A nanobody against a cyclase from Actinomycetota

The binder covered a patch of the cyclase made of a helical stretch, a short loop and a beta strand, where small hydrophobic side chains lay close to charged ones. The binder was a nanobody of 122 residues, and it reached this surface with its three variable loops, CDR1, CDR2 and CDR3.

The target sequence, possibly one domain of the full protein: MSTLLAIRHNVADFSVWRVSYDRAATIRATHGCTADSVFRSAEYPNDVFVTHEFPSHAQASAFVADPQLHKLMEVAGVASAPRFEIFDRA

The starting nanobody: EVQLQASGGGLVQAGGSLRLSCAASGSSILLFEMAWYRQSPGKERELVAKSWAGVTEYADSVKGRFTISNDAAKNTVDLQMNSLKPEDTAVYYCNAENLVYRDSRGEPPNVWGQGTQVTVSS

Modelled complex:
Amino acid sequence: MSTLLAIRHNVADFSVWRVSYDRAATIRATHGCTADSVFRSAEYPNDVFVTHEFPSHAQASAFVADPQLHKLMEVAGVASAPRFEIFDRA
Amino acid sequence: EVQLQASGGGLVQAGGSLRLSCAASGSSILLFEMAWYRQSPGKERELVAKSWAGVTEYADSVKGRFTISNDAAKNTVDLQMNSLKPEDTAVYYCNAENLVYRDSRGEPPNVWGQGTQVTVSS
């Protein structure tokens, strides 16, 4: 079974955020993330939508709860409280 | 399930300060957008401040006077209230809005703490 984590938030500066996002590949891998994608709103390019795939719901939940993730998002210039959505493959 | 306990209210003279504290148990505050609301008699409950990590938002009426802060290690969210005015008199409520789940109606669930009274005398 696989799980999709969808993340939506604003960023202050996409180029700055993207560098930090890419450097965070290690924390994603530590939690078992198998794939990720980054999208920008066509209308508001600093409104960012990100997906991560995990083997399980528990791994996605642990990733969302990791204090290191929240610190990395703040330092990266995340500019709004994120919305996390967890979907299990049907 | 998260439970919230608010404390720190009291009586204070105008111009004074108070620090409210909201202790969360049962879940990490990292999974929530934490907030302080207040309600005066006969008025609707209104947002005072909210935060996630270092991202904050304040009501215009308190901006520059109040500071919200999270402490993930202690699992607390505090509201430092400076330069208090009589119009700040209200019952203050801690709130946690879930950043991950939706309820059966498709809405992020909100959990409320019990209120703590703040009274500012002139």

Residues are numbered sequentially along each chain, not by an antibody scheme. All structures and effects on binding described here were computed, and none was measured.

At the start, the binder's CDR1 lay against target Val64, Ala65, Pro67 and His70. CDR2 spanned target His70, Met73 and the loop from Ala79 to Pro82, while CDR3 met the strand from Arg83 to Glu85. Each round altered the best design so far, called the working design, and was compared with it. Every swap was in the binder.

Round 1. Swapping tryptophan 52 to leucine and arginine 102 to leucine was expected to hurt binding greatly. In CDR2, Trp52 had hydrogen-bonded to target His70 and rested against Met73, Ala81 and Pro82. In CDR3, Arg102 had formed a salt bridge with target Glu85, though close to the like charge of Arg83. Leucine can supply neither polar interaction, but the variant could not be placed reliably on the target, and the blame could not be divided. Both swaps were dropped.

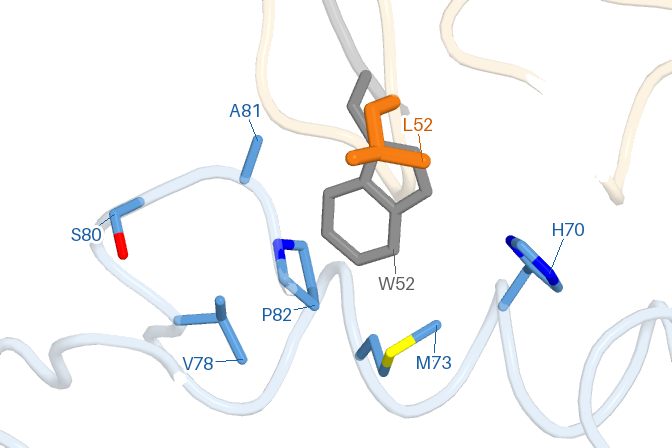
Tryptophan 52 to leucine near target His70, Met73, Ala81 and Pro82, with the old side chain in gray, the new one in orange and target residues in blue. In every panel, a dashed line is a polar contact in that particular model; the text counts only contacts that most of the models share.

Round 2. Asparagine 98 to arginine, paired with leucine 99 to phenylalanine, was predicted to hurt badly. Both CDR3 residues had made hydrogen bonds involving backbone with target Arg83, and Leu99 also touched Pro82 and paired its backbone with Phe84. No dependable model of the complex emerged. A positive charge near Arg83 or extra bulk beside the strand might have been responsible, and neither swap was kept.

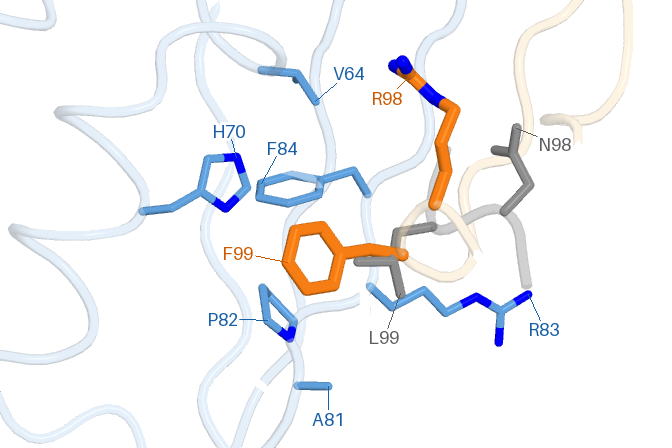
Asparagine 98 to arginine and leucine 99 to phenylalanine, near target Pro82, Arg83 and Phe84.

Round 3. Arginine 102 to aspartate was expected to help. The residue gave up its salt bridge with target Glu85 and its closeness to Arg83, instead hydrogen-bonding to His57 and Ser61 and touching Ile86. The pose shifted too: binder Ala53 reached target Glu74, while binder Trp52 lost His70. Relief of charge repulsion and a good fit for a short hydrogen-bond acceptor plausibly outweighed the losses. This became the working design.

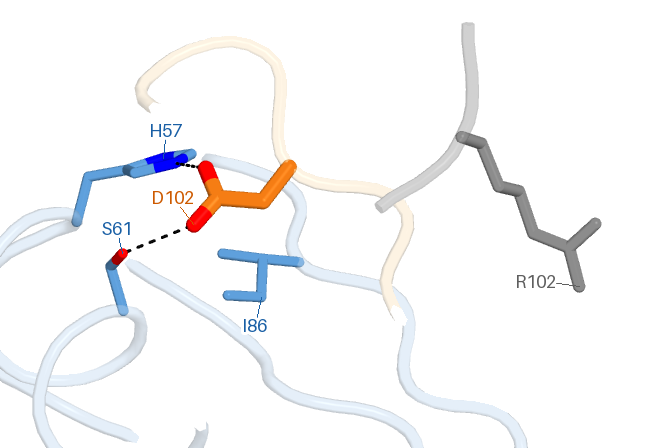
Arginine 102 to aspartate beside target His57, Ser61 and Ile86, with the old binder laid onto the new pose.

Round 4. The swap of serine 104 to arginine was predicted to help binding. This CDR3 serine had only grazed target His57 and Ser61, whereas the long arginine lay against His57 and formed a salt bridge with Asp88. Binder Asp103 also gained backbone pairing with target Ile86 and contact with Phe87. The new charge pair probably helped secure the loop farther along the strand, and Arg104 was carried forward.

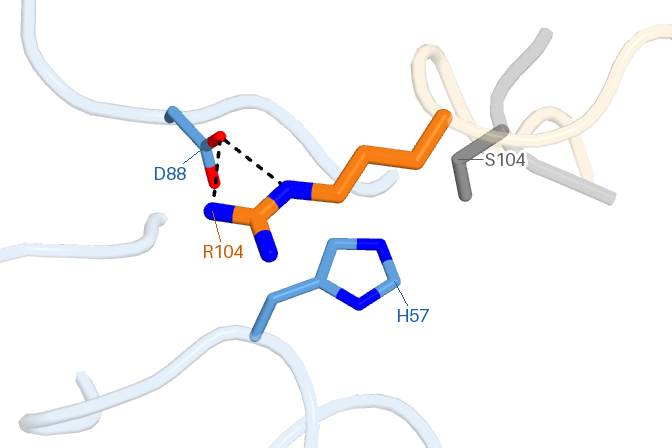
Serine 104 to arginine beside target His57 and Asp88, with the old binder laid onto the new pose.

Round 5. Glycine 54 to arginine, in CDR2, was expected to make little difference. The glycine had a backbone hydrogen bond to target Glu74, while the arginine merely brushed that residue. Opposite charges were near each other but formed no salt bridge in this model. The working design kept Gly54.

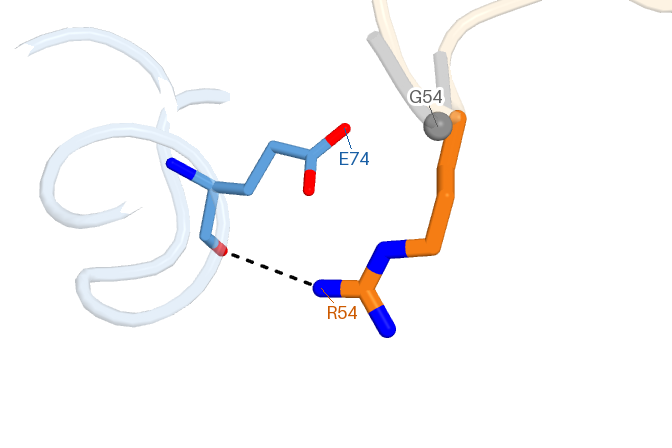
Glycine 54 to arginine next to target Glu74.

Round 6. With alanine 53 to leucine, predicted binding stayed about the same. The CDR2 alanine already touched target Glu74, and leucine added His70. Both partners are polar, so extra hydrocarbon against them may have offered little. The swap was set aside.

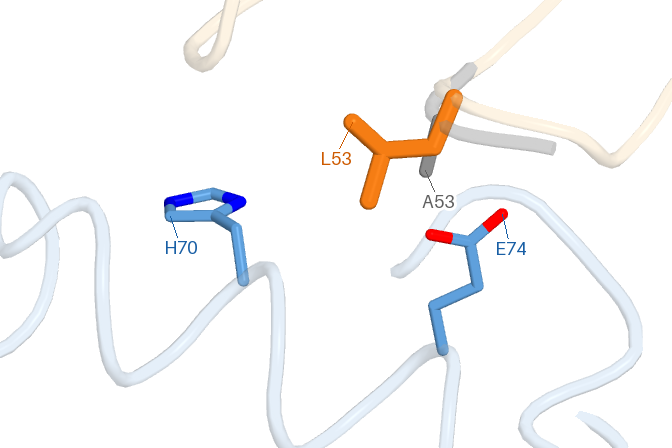
Alanine 53 to leucine near target His70 and Glu74.

Round 7. Valine 55 to glycine and valine 100 to proline were together expected to hurt severely. Val55 in CDR2 had rested on target Ala79, and Val100 in CDR3 on Phe84. The variant had no trustworthy placement on the target. Glycine removes a side chain, while proline restricts the backbone and lacks an amide hydrogen, which is awkward beside paired strands. Either could have mattered, and both were discarded.

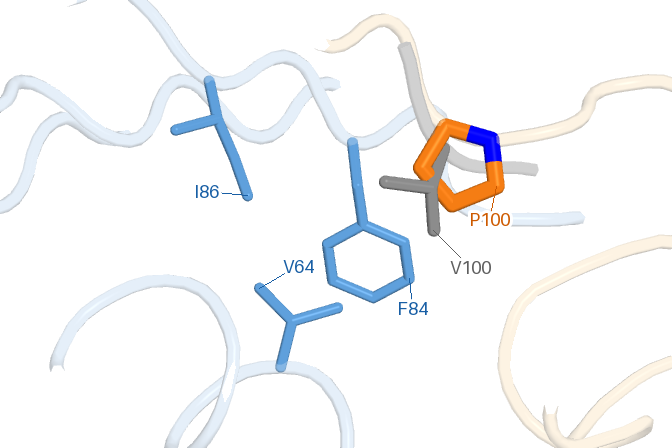
Valine 100 to proline near target Val64, Phe84 and Ile86.

Round 8. Valine 100 to phenylalanine was predicted to hurt by a large margin. Where valine had touched target Phe84, the ring also reached Leu5, Val64 and Ile86. Its neighbours, however, lost contacts: binder Leu99 with target Pro82, Tyr101 with Glu85, and Trp52 with Val78. The hydrophobic chemistry matched, so the likelier trouble was size, with the ring displacing the surrounding loops. Val100 stayed.

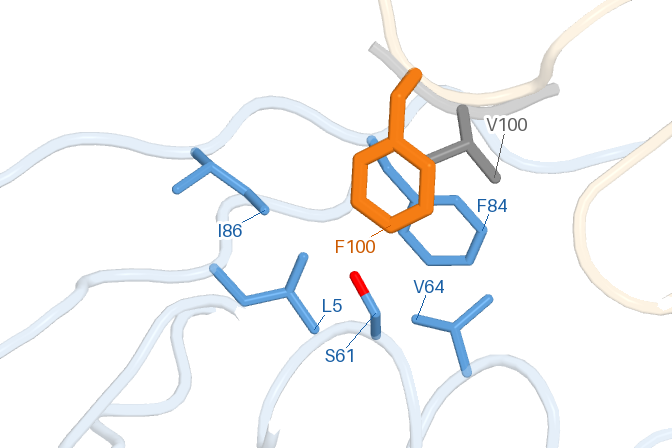
Valine 100 to phenylalanine among target Leu5, Val64, Phe84 and Ile86.

Round 9. Tryptophan 52 to tyrosine, combined with tyrosine 101 to phenylalanine, was expected to help. Tyr52 kept target Ala81 and Pro82, gave up Val78, and restored the hydrogen bond to His70 lost in round 3. In CDR3, Phe101 retained backbone pairing with target Phe84 and Ile86 and contact with Glu85, while trading Phe87 for Arg83. The recovered hydrogen bond was an appealing explanation, but this round could not separate the swaps. Both entered the working design.

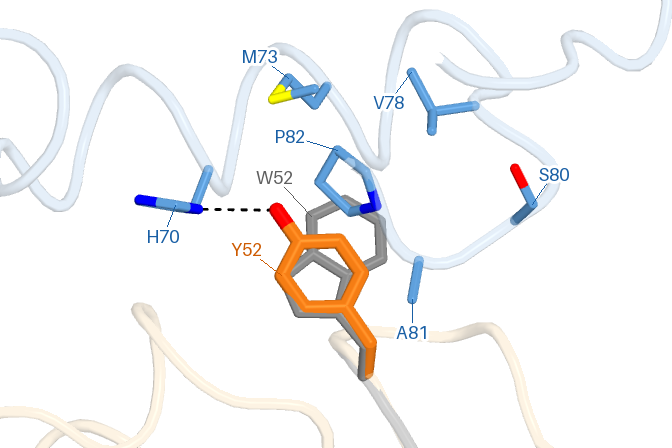
Tryptophan 52 to tyrosine near target His70, Val78, Ala81 and Pro82.

Round 10. Changing leucine 30 to serine and valine 55 to serine was predicted to hurt. In CDR1, Leu30 had covered target Pro67 and His70, but serine reached only His70. Ser55 replaced valine's contacts with target Ala79 and Ser80 by a hydrogen bond to the Ala79 backbone. That bond apparently did not repay the nonpolar contact lost across both sites, and the pair was dropped.

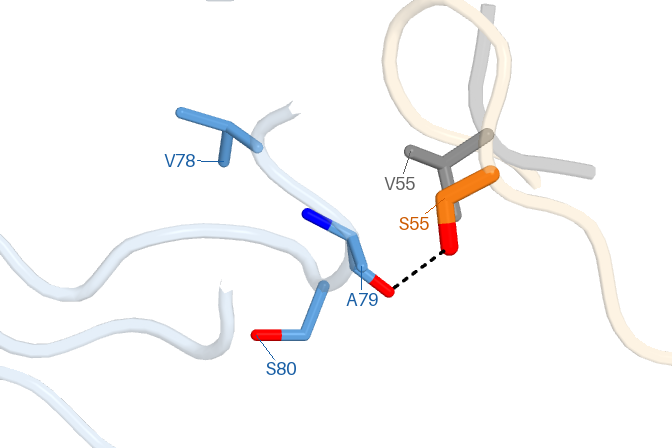
Valine 55 to serine beside target Val78, Ala79 and Ser80.

Round 11. Glycine 54 to arginine, now in the design carrying Tyr52 and Phe101, was expected to leave binding much as it was. Glycine had scarcely reached target Glu74, and this time arginine lay against it and formed a salt bridge. An exposed charge pair may gain little over contact with water, which would fit both tests. Gly54 remained.

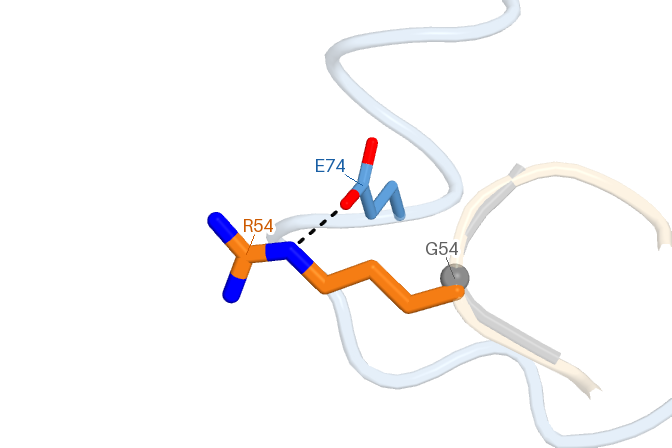
Glycine 54 to arginine alongside target Glu74.

Round 12. Alanine 53 to leucine, tried on the same working design, was expected neither to help nor to hurt appreciably. Leucine again added target His70 to the Glu74 contact that alanine made, with no other contact changing. The site seemed to have room for bulk without rewarding it, and Ala53 was retained.

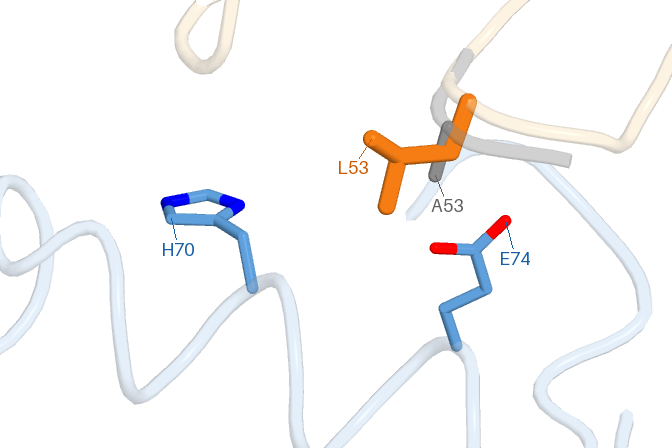
Alanine 53 to leucine beside target His70 and Glu74.

Round 13. Valine 55 to aspartate with phenylalanine 101 to tyrosine was predicted to hurt binding. Asp55 made only glancing contact with target Ala79 and Ser80, where valine had fitted closely. Tyr101 preserved the backbone pairing and the Glu85 contact, and touched target Phe87 in place of Arg83. A charge with no partner on the small loop residues looked the likelier cost, although the swaps came together. Neither was adopted.

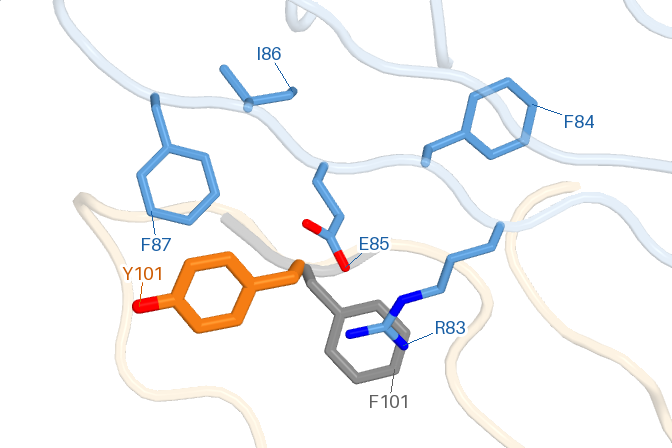
Phenylalanine 101 to tyrosine along the target strand from Arg83 to Phe87.

Round 14. Leucine 30 to arginine was expected to hurt. Arginine still touched target Pro67 and His70, while elsewhere binder Val55 lost target Ser80 and Val100 gained Val64. These small shifts did not clearly explain the result. A charged side chain may simply have been a poorer cover for those rings, and Leu30 was kept.

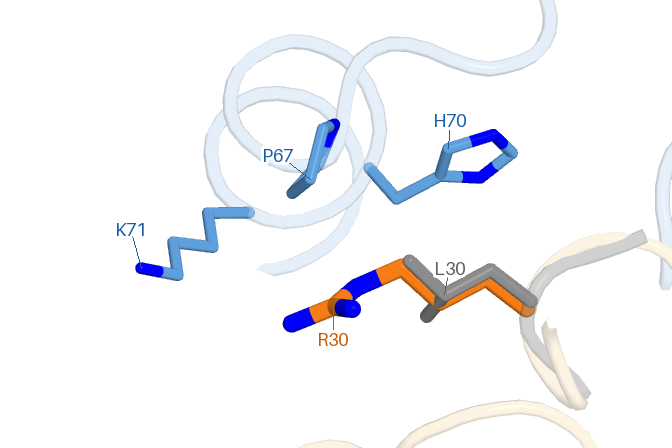
Leucine 30 to arginine near target Pro67, His70 and Lys71.

Round 15. For leucine 31 to phenylalanine, the prediction was that binding would be hurt greatly. This CDR1 leucine had rested on target Val64, but the ring lay against Ala65, Pro67 and His70 instead. Binder Leu30 exchanged its close contact with His70 for a backbone hydrogen bond, Val55 lost target Ser80, and Phe101 lost Glu85. The ring probably did not fit leucine's place and disturbed all three loops. The swap was rejected.

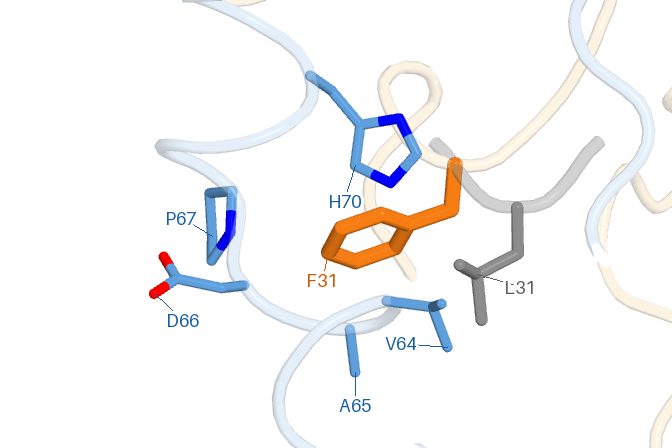
Leucine 31 to phenylalanine near target Val64, Ala65, Pro67 and His70.

Round 16. Glycine 54 to arginine together with phenylalanine 101 to tyrosine was expected to change little. Arg54 again formed a salt bridge with target Glu74, and Tyr101 kept the backbone pairing while exchanging Arg83 for Phe87. Since Arg54 alone had been neutral, either ring seemed acceptable at 101. That pointed, indirectly, to Tyr52 for the gain in round 9 and to Asp55 for the loss in round 13. The working design was unchanged.

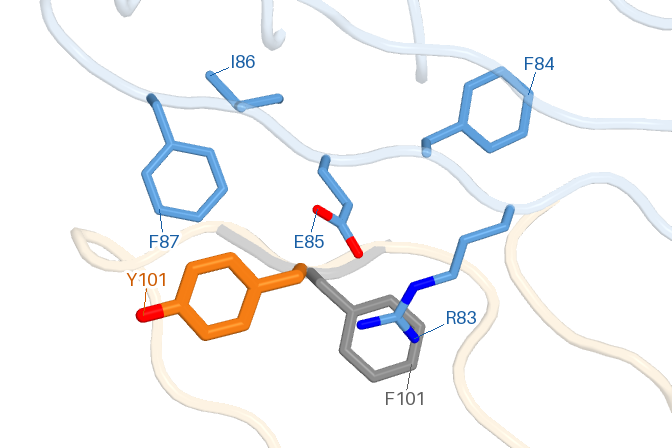
Phenylalanine 101 to tyrosine against target Arg83, Phe84, Glu85, Ile86 and Phe87.

The best design overall was the one from round 9, carrying tryptophan 52 to tyrosine, tyrosine 101 to phenylalanine, arginine 102 to aspartate and serine 104 to arginine. It was predicted to bind far better than the starting nanobody, with a confidently modelled interface.

The final nanobody: EVQLQASGGGLVQAGGSLRLSCAASGSSILLFEMAWYRQSPGKERELVAKSYAGVTEYADSVKGRFTISNDAAKNTVDLQMNSLKPEDTAVYYCNAENLVFDDRRGEPPNVWGQGTQVTVSS

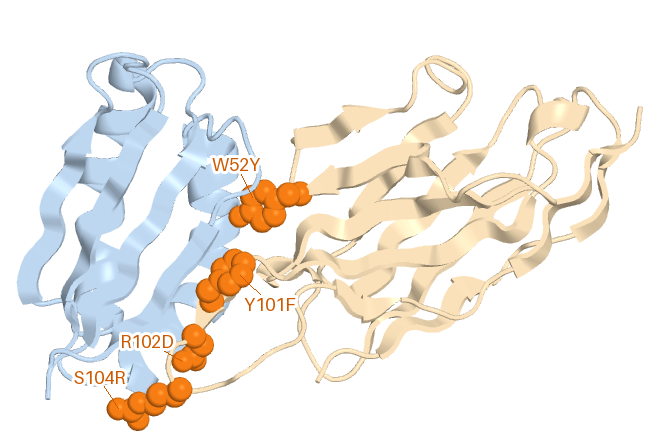
The whole final complex, with the target in pale blue, the binder in pale orange and the side chains that differ from the start as orange spheres.

For this target, the predictions favored a CDR3 running along the strand, with the backbones of binder residues 99, 101 and 103 paired to target Phe84 and Ile86. They favored a compact valine at 100 against Phe84, either phenylalanine or tyrosine at 101, aspartate at 102 to hydrogen-bond with His57, and arginine at 104 to reach Asp88.

In the other loops, they favored leucines at binder positions 30 and 31 against target Pro67, His70 and Val64. Position 52 appeared best served by tyrosine, which covered Ala81 and Pro82 while hydrogen-bonding to His70, and position 55 by a small hydrophobic side chain against Ala79 and Ser80. Larger residues at 53 and 54 brought no predicted benefit.

The predictions argued against phenylalanine at 31 or 100 and arginine at 30 or 102. With less certainty, because these swaps came in pairs, they also disfavored serine at 30, leucine at 52, glycine or polar residues at 55, arginine at 98, phenylalanine at 99 and proline at 100. Throughout, they favored side chains that matched the size and polarity of their site over those that merely touched more of the target.